Q: What is the target, and how does the starting design sit on it?

A: It is a carboxypeptidase-like regulatory domain-containing protein from Burkholderiales, possibly just one domain of it, and the binder is a 70-residue minibinder. Every structure and binding effect here is computed rather than measured.

Q: The target sequence is: MHNYPMVLTFVGKTGNRNQYLSDVPVTITDVNGNTVLETRSDGPFMLVSLPNGHYTVSVSYKGQAEHRTVNISNAAHARQMFVWSM

The starting binder is: DKVKMSEGVVFLVFVSADPENKKLRMKFFFLKKNAKNFEEYKKRMLKIAEKIAKEFFGEDFEFEIEFILL

Predicted complex (target, then binder):
Amino acid sequence: MHNYPMVLTFVGKTGNRNQYLSDVPVTITDVNGNTVLETRSDGPFMLVSLPNGHYTVSVSYKGQAEHRTVNISNAAHARQMFVWSM
Amino acid sequence: DKVKMSEGVVFLVFVSADPENKKLRMKFFFLKKNAKNFEEYKKRMLKIAEKIAKEFFGEDFEFEIEFILL
Repeated sequence: MHNYPMVLTFVGKTGNRNQYLSDVPVTITDVNGNTVLETRSDGPFMLVSLPNGHYTVSVSYKGQAEHRTVNISNAAHARQMFVWSM
Repeated sequence: DKVKMSEGVVFLVFVSADPENKKLRMKFFFLKKNAKNFEEYKKRMLKIAEKIAKEFFGEDFEFEIEFILL
């Protein structure tokens, strides 16, 4: 497999300080709505190797949910940083 | 606590840090059906994970790596 993985980063922001987060619920679904991954993060960085295509990443932290459409390809890393104000 | 992965997921990697001791912990989750290609996928994913870790934490760290077959 030669495509680049999806890279997810989980950050909390308190004033001018950032802190890395863990134990974030993550669901990844494909374009047909099928769940391809369901887990809780273990640490602030999460790499997922998936076939080329478009996916929706759904995460939440302290009741604040985020959704992002992410394209997986051979061209570049699909990096997503999720930031929650704390 | 549970990881639910479809057959399309080749790897899941969690990366966490212990900056005080300059260590990074990596947990690789891998479907049993993909075991024949394990070393090829492992080499590629380790290289990528190390590059990303260097971007965020710098170069002076040791890896602790765990592999979990599902």

Where do they meet?

A: The binder's first strand pairs with the target's through backbone hydrogen bonds to target Phe45, Leu47 and Ser49. Binder Leu12 rests on target Leu37, and binder Phe14 on target Thr39, Ser41, Asp42 and Met46. The binder's first helix covers target Pro5, Val7, Tyr20, Phe45 and Leu47. Salt bridges join binder Lys27 to target Asp42 and binder Glu55 to target Arg79.

Q: Each round makes replacements in the binder and is compared with the best design so far. L12W with A49K: good idea or bad idea for binding?

A: Bad idea; predicted binding drops sharply. Trp12 keeps leucine's contact with target Leu37 and adds Val48, while Lys49 loses alanine's faint touch on target Leu47. Binder Val13 also leaves that leucine. The bulky ring may disturb the paired strands, but either replacement could be responsible.

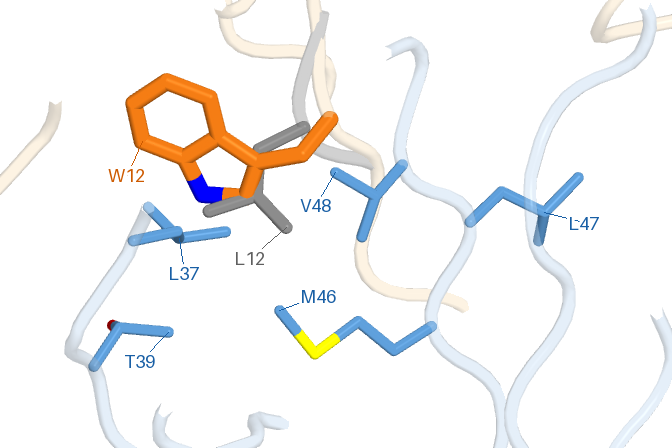
L12W beside target Leu37, Met46 and Val48, with the old side chain gray, the new one orange and target residues blue. These views use one predicted model apiece and draw its polar contacts as dashes; the description keeps to bonds found in a majority of the models.

Q: How does L12K with V15A fare?

A: Much worse, in the prediction. Lys12 still meets target Leu37 and hydrogen-bonds to Thr39, but puts a charge beside a nonpolar surface, which is probably costly. Ala15 still touches target Phe45, without valine's backbone hydrogen bond to it.

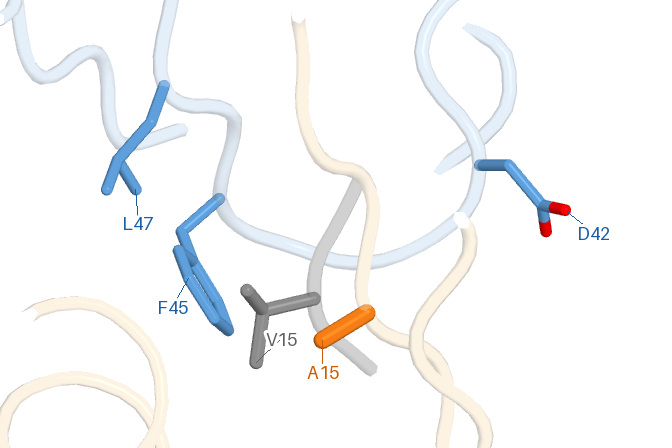
V15A with target Asp42, Phe45 and Leu47.

Q: Does V10L with I52L favour binding or disfavour it?

A: Neither, the prediction suggests. Leu10 keeps valine's contact with target Met1 and its backbone bond to Ser49. Leu52 stays on target Val7 and trades Leu47 for Phe45. Both positions seem to tolerate a similar nonpolar side chain. The starting design stays.

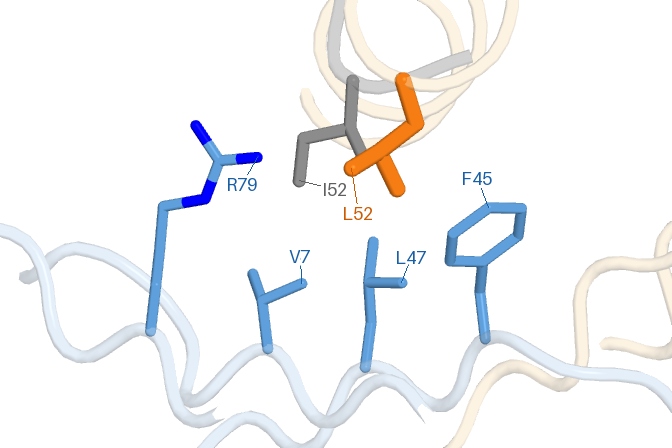
I52L among target Val7, Phe45, Leu47 and Arg79.

Q: Is the F11E and V15F variant a stronger binder or a weaker one?

A: A weaker one, as modelled. Both positions keep their backbone bonds, Glu11 adds a hydrogen bond to target Ser49, and Phe15 extends from target Phe45 to Leu47. Binder Arg44 loses target His2, but the local gains leave the decline largely unexplained.

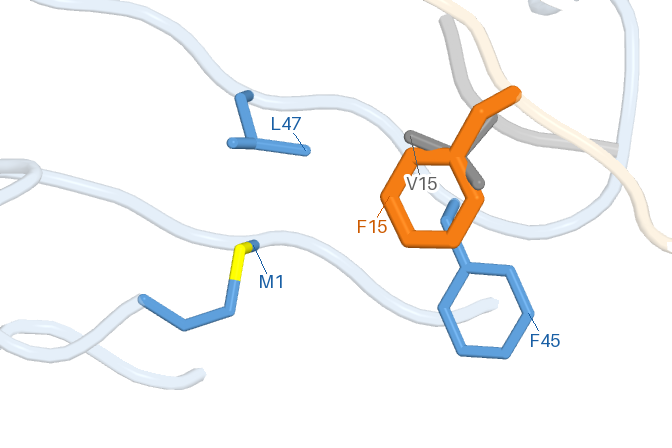
V15F with target Met1, Phe45 and Leu47.

Q: In what direction, if any, would L12Q with S16A move binding?

A: Far downward, by prediction. Gln12 stays on target Leu37 and adds Met46, while position 16 only grazes the target's Asp42 to Pro44 loop, before and after. Binder Val13 and Ile52 both lose target Leu47. A polar amide among nonpolar neighbours is the likelier cause, though it is not isolated.

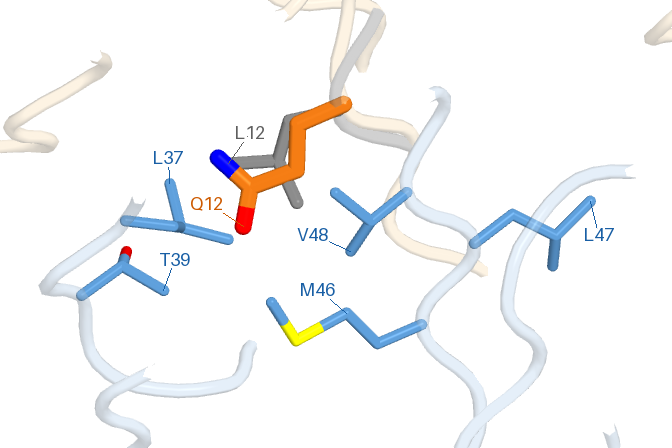
L12Q near target Leu37, Thr39 and Met46.

Q: And L12Q with F14H, good idea or bad?

A: Bad; computed affinity falls a long way. Gln12 again touches target Leu37. His14 gives up phenylalanine's contact with target Thr39 and hydrogen-bonds to the backbone of Asp42. Both glutamine variants suffer large losses, which casts suspicion on the replacement they share.

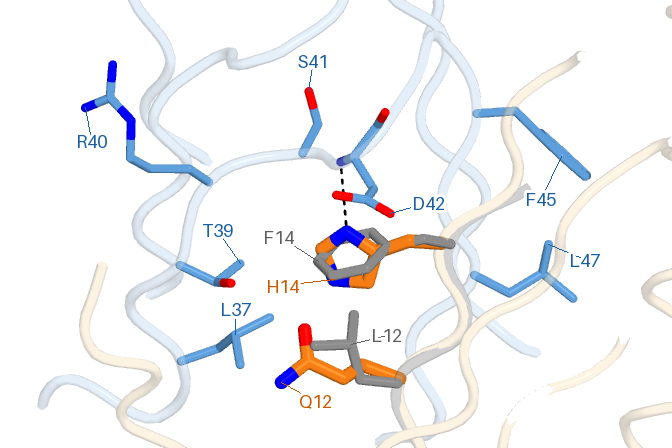
F14H and L12Q with target Leu37, Thr39, Ser41 and Asp42.

Q: How does L12H with I48M fare?

A: It is predicted to fare far worse. His12 spreads from target Leu37 to Met46 and Val48, but brings polar atoms to that oily patch. Met48 keeps target His77 and loses Pro5, and binder Arg44 lets go of target His2 and Asn3. Strand and helix may both contribute to the loss.

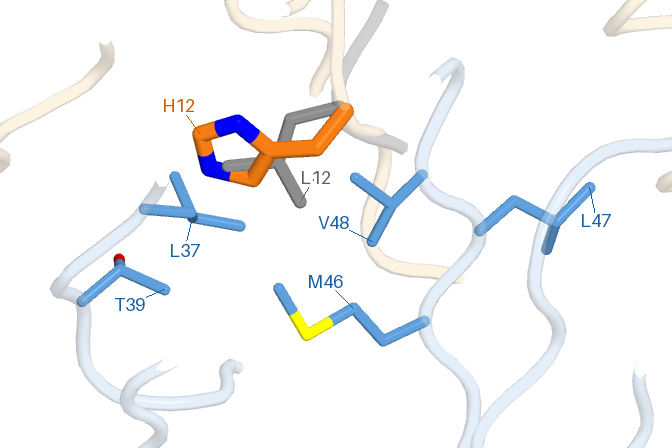
L12H beside target Leu37, Met46 and Val48.

Q: Is binding favoured or disfavoured by L12F with V13E?

A: Disfavoured, in the model. The strand slips by one residue: Phe12 leaves target Leu37 and takes over position 13's backbone bond to target Leu47. Glu13 lands by target Asp42 and Met46. It hydrogen-bonds to the aspartate's backbone, but the two negative charges probably repel.

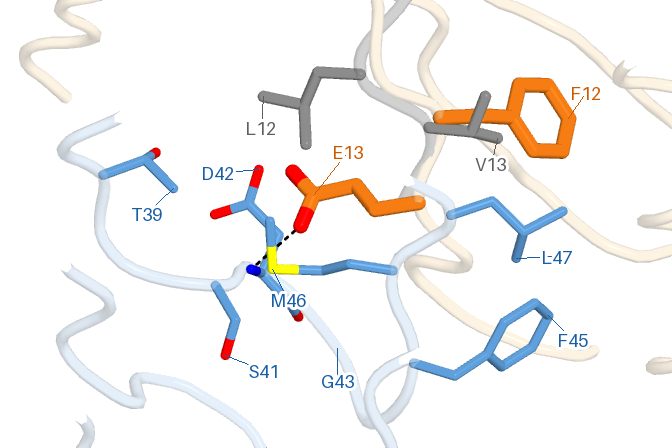
V13E and L12F with target Asp42, Met46 and Leu47.

Q: Which describes G8K with Y41P, stronger or weaker?

A: Stronger, as predicted. Gly8 only brushes the target around Pro51, whereas Lys8 lies against target Val36 and Pro51 and forms a salt bridge with Asp30. Pro41 gives up tyrosine's contact with target Met1. The lysine's reach is a plausible explanation, though proline may contribute. Both carry forward in what is now the best design so far.

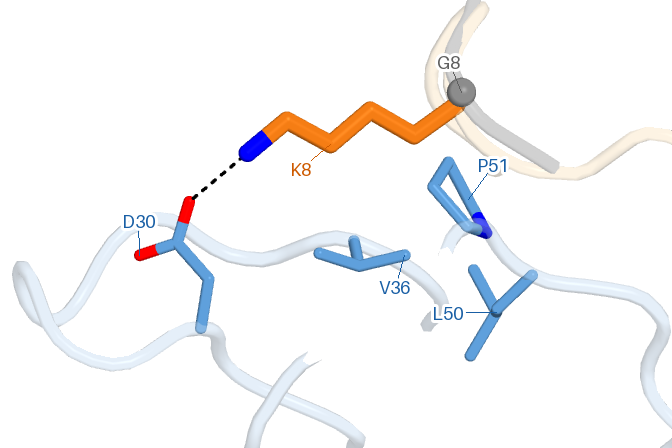
G8K with target Asp30, Val36 and Pro51.

Q: Which way would V13A with F57L move binding from there?

A: Downward, the prediction says. Ala13 keeps the backbone bond to target Leu47 but loses valine's side-chain contact. Leu57 no longer holds target Tyr20 and Phe45, and binder Glu55 loses its salt bridge to target Arg79. The smaller side chains probably leave nonpolar surface uncovered.

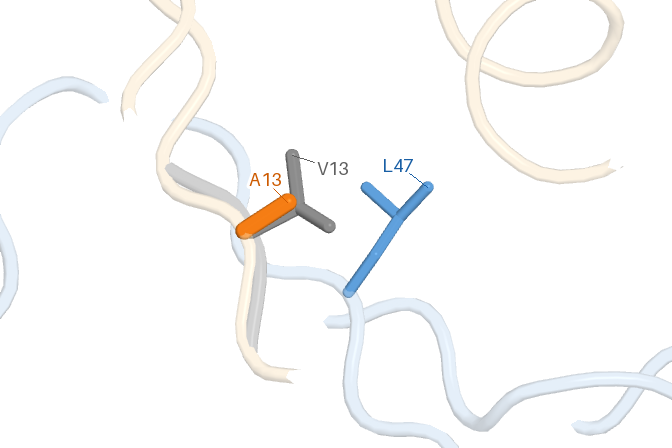
V13A next to target Leu47.

Q: K2Q with K27R: good idea or bad idea?

A: Neither, really; predicted binding holds steady. Position 2 goes from grazing the target to a backbone hydrogen bond with its Thr39. Arg27 preserves lysine's salt bridge to target Asp42, so either positive side chain seems to serve. Neither replacement is kept.

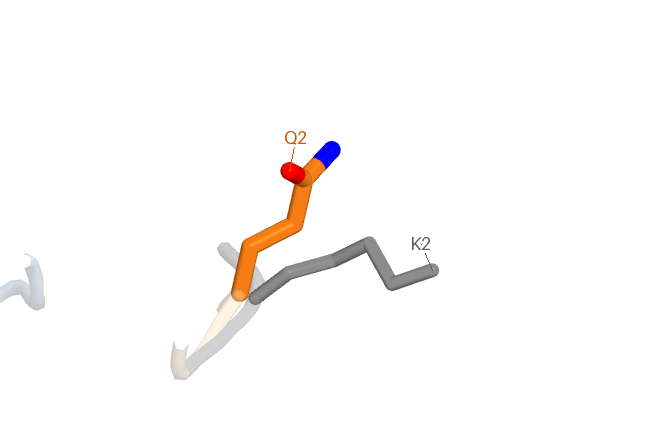
Close-up of K2Q, with no target residue near enough to be drawn.

Q: How does M5T with K27E compare with the best design so far?

A: It fares worse in the calculation. Thr5 settles against target Leu37, which methionine only skims in that design. Glu27 turns the salt bridge with target Asp42 into a meeting of like charges, the more likely source of the loss.

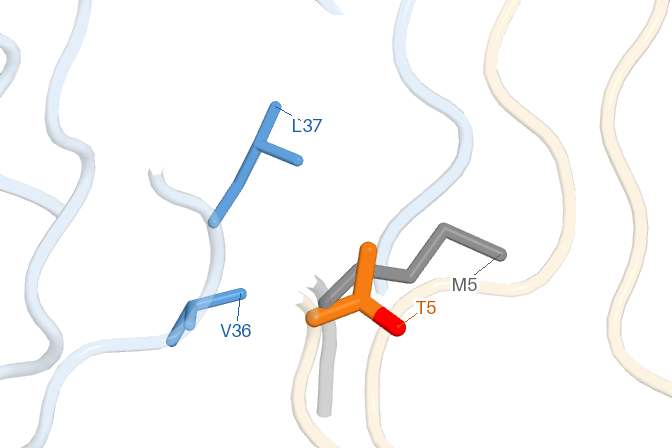
M5T with target Val36 and Leu37.

Q: Does F14Y with K27L favour binding?

A: It is predicted to disfavour it. Tyr14 keeps most of phenylalanine's contacts and hydrogen-bonds to target Thr39 and the backbone of Arg40. Leu27 cannot form a salt bridge and hardly reaches target Asp42. That fits a need for positive charge there, although the tyrosine may share the blame.

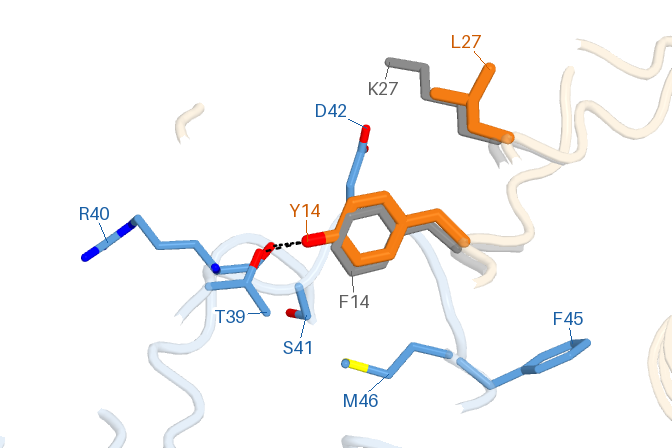
F14Y and K27L with target Thr39, Arg40, Asp42 and Met46.

Q: Would D1E with F57Q give a stronger or a weaker binder?

A: A weaker one is expected. In the best design so far, Asp1 forms a salt bridge with target Arg40, which Glu1 loses despite having the same charge. Gln57, like the earlier leucine, loses target Tyr20 and Phe45, suggesting that these rings prefer an aromatic partner.

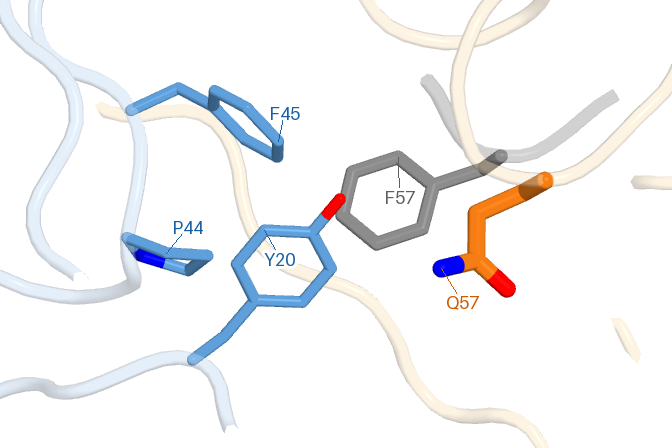
F57Q with target Tyr20, Pro44 and Phe45.

Q: In what direction would L12F with I48R take binding?

A: Downward, as computed. Phe12 keeps target Leu37 but swaps Met46 for Val48, and binder Val13 loses target Leu47, as it does with Trp12. Arg48 stays on target Pro5 and hydrogen-bonds to the backbone of Asn3, while binder Arg44 loses its bonds to target His2 and Asn3. The arginines may be competing, and the ring may be too large.

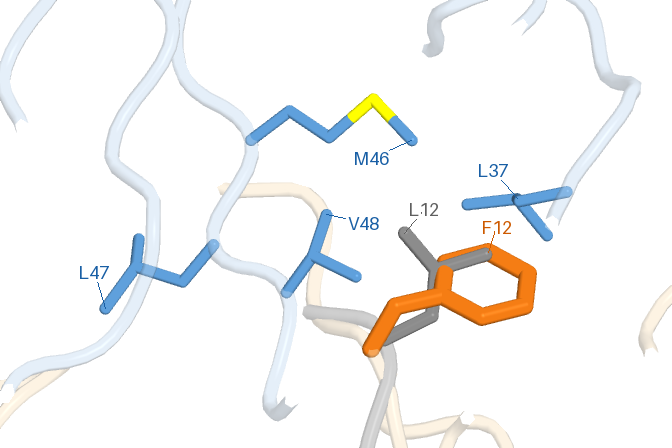
L12F among target Leu37, Met46, Leu47 and Val48.

Q: V3Y with V15H: good idea or bad idea for binding?

A: Good idea; predicted affinity rises. Tyr3 only skims target Thr39, which valine rests on, and His15 moves from target Phe45 to Pro44. The strand shifts by one residue: binder Leu12 now makes the backbone bond to target Leu47, and binder Phe14 the one to Phe45. Binder Phe11 covers target Leu37, Thr39, Met46 and Val48. This fit may explain the gain, even though binder Lys8 loses its salt bridge. Unlike the slip with V13E, it puts no acid beside target Asp42. Both replacements are kept, and neither can be credited alone.

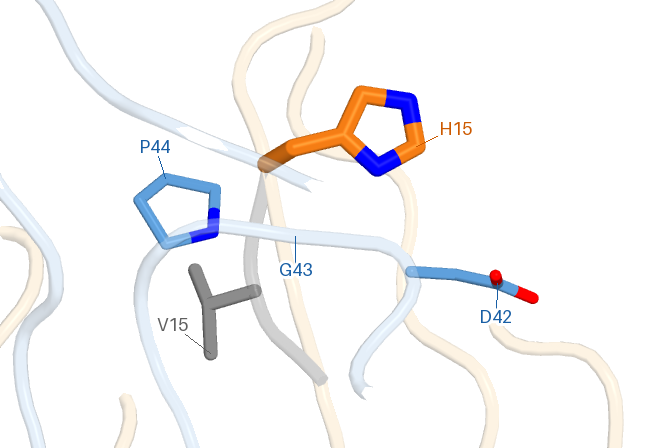
V15H with target Asp42, Gly43 and Pro44, the old binder laid onto the new pose.

Q: Which design is best overall?

A: The one carrying V3Y, G8K, V15H and Y41P. It is predicted to bind far better than the start, and its interface is modelled with confidence. Its sequence is: DKYKMSEKVVFLVFHSADPENKKLRMKFFFLKKNAKNFEEPKKRMLKIAEKIAKEFFGEDFEFEIEFILL

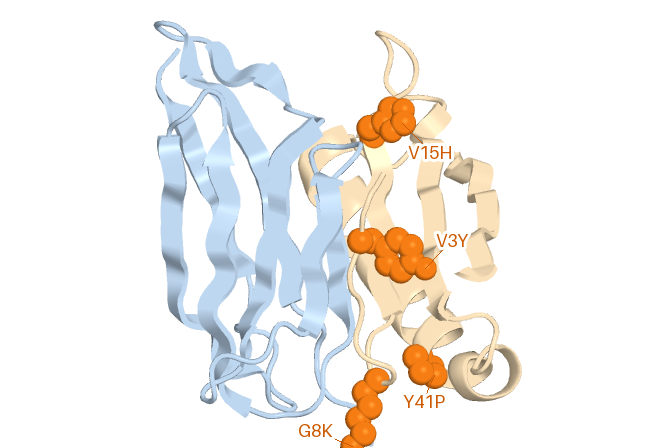
The whole final complex, target pale blue and binder pale orange, with side chains that differ from the start as orange spheres.

Q: So what does this target want from a binder?

A: The predictions favour a strand that pairs with target Phe45, Leu47 and Ser49 and offers nonpolar side chains on both faces. In the final arrangement, binder Phe11 and Val13 cover the target's Met46 side, while binder Leu12 and Phe14 meet target Leu47 and Phe45.

On the binder's helix, they favour nonpolar side chains at 45, 48 and 52, around target Leu47, Pro5 and Val7, and aromatic rings at 56 and 57 against target Tyr20 and Phe45. At the edges, they favour lysine or arginine at binder 27 for target Asp42, and retain binder Glu55 opposite target Arg79 and binder Lys8 against target Pro51.

They argue against acids near target Asp42, losing the ring at binder 57, and polar or bulky replacements for binder Leu12. Every replacement comes paired with another, so these preferences are inferences, and extra contacts alone often fail to improve predicted binding.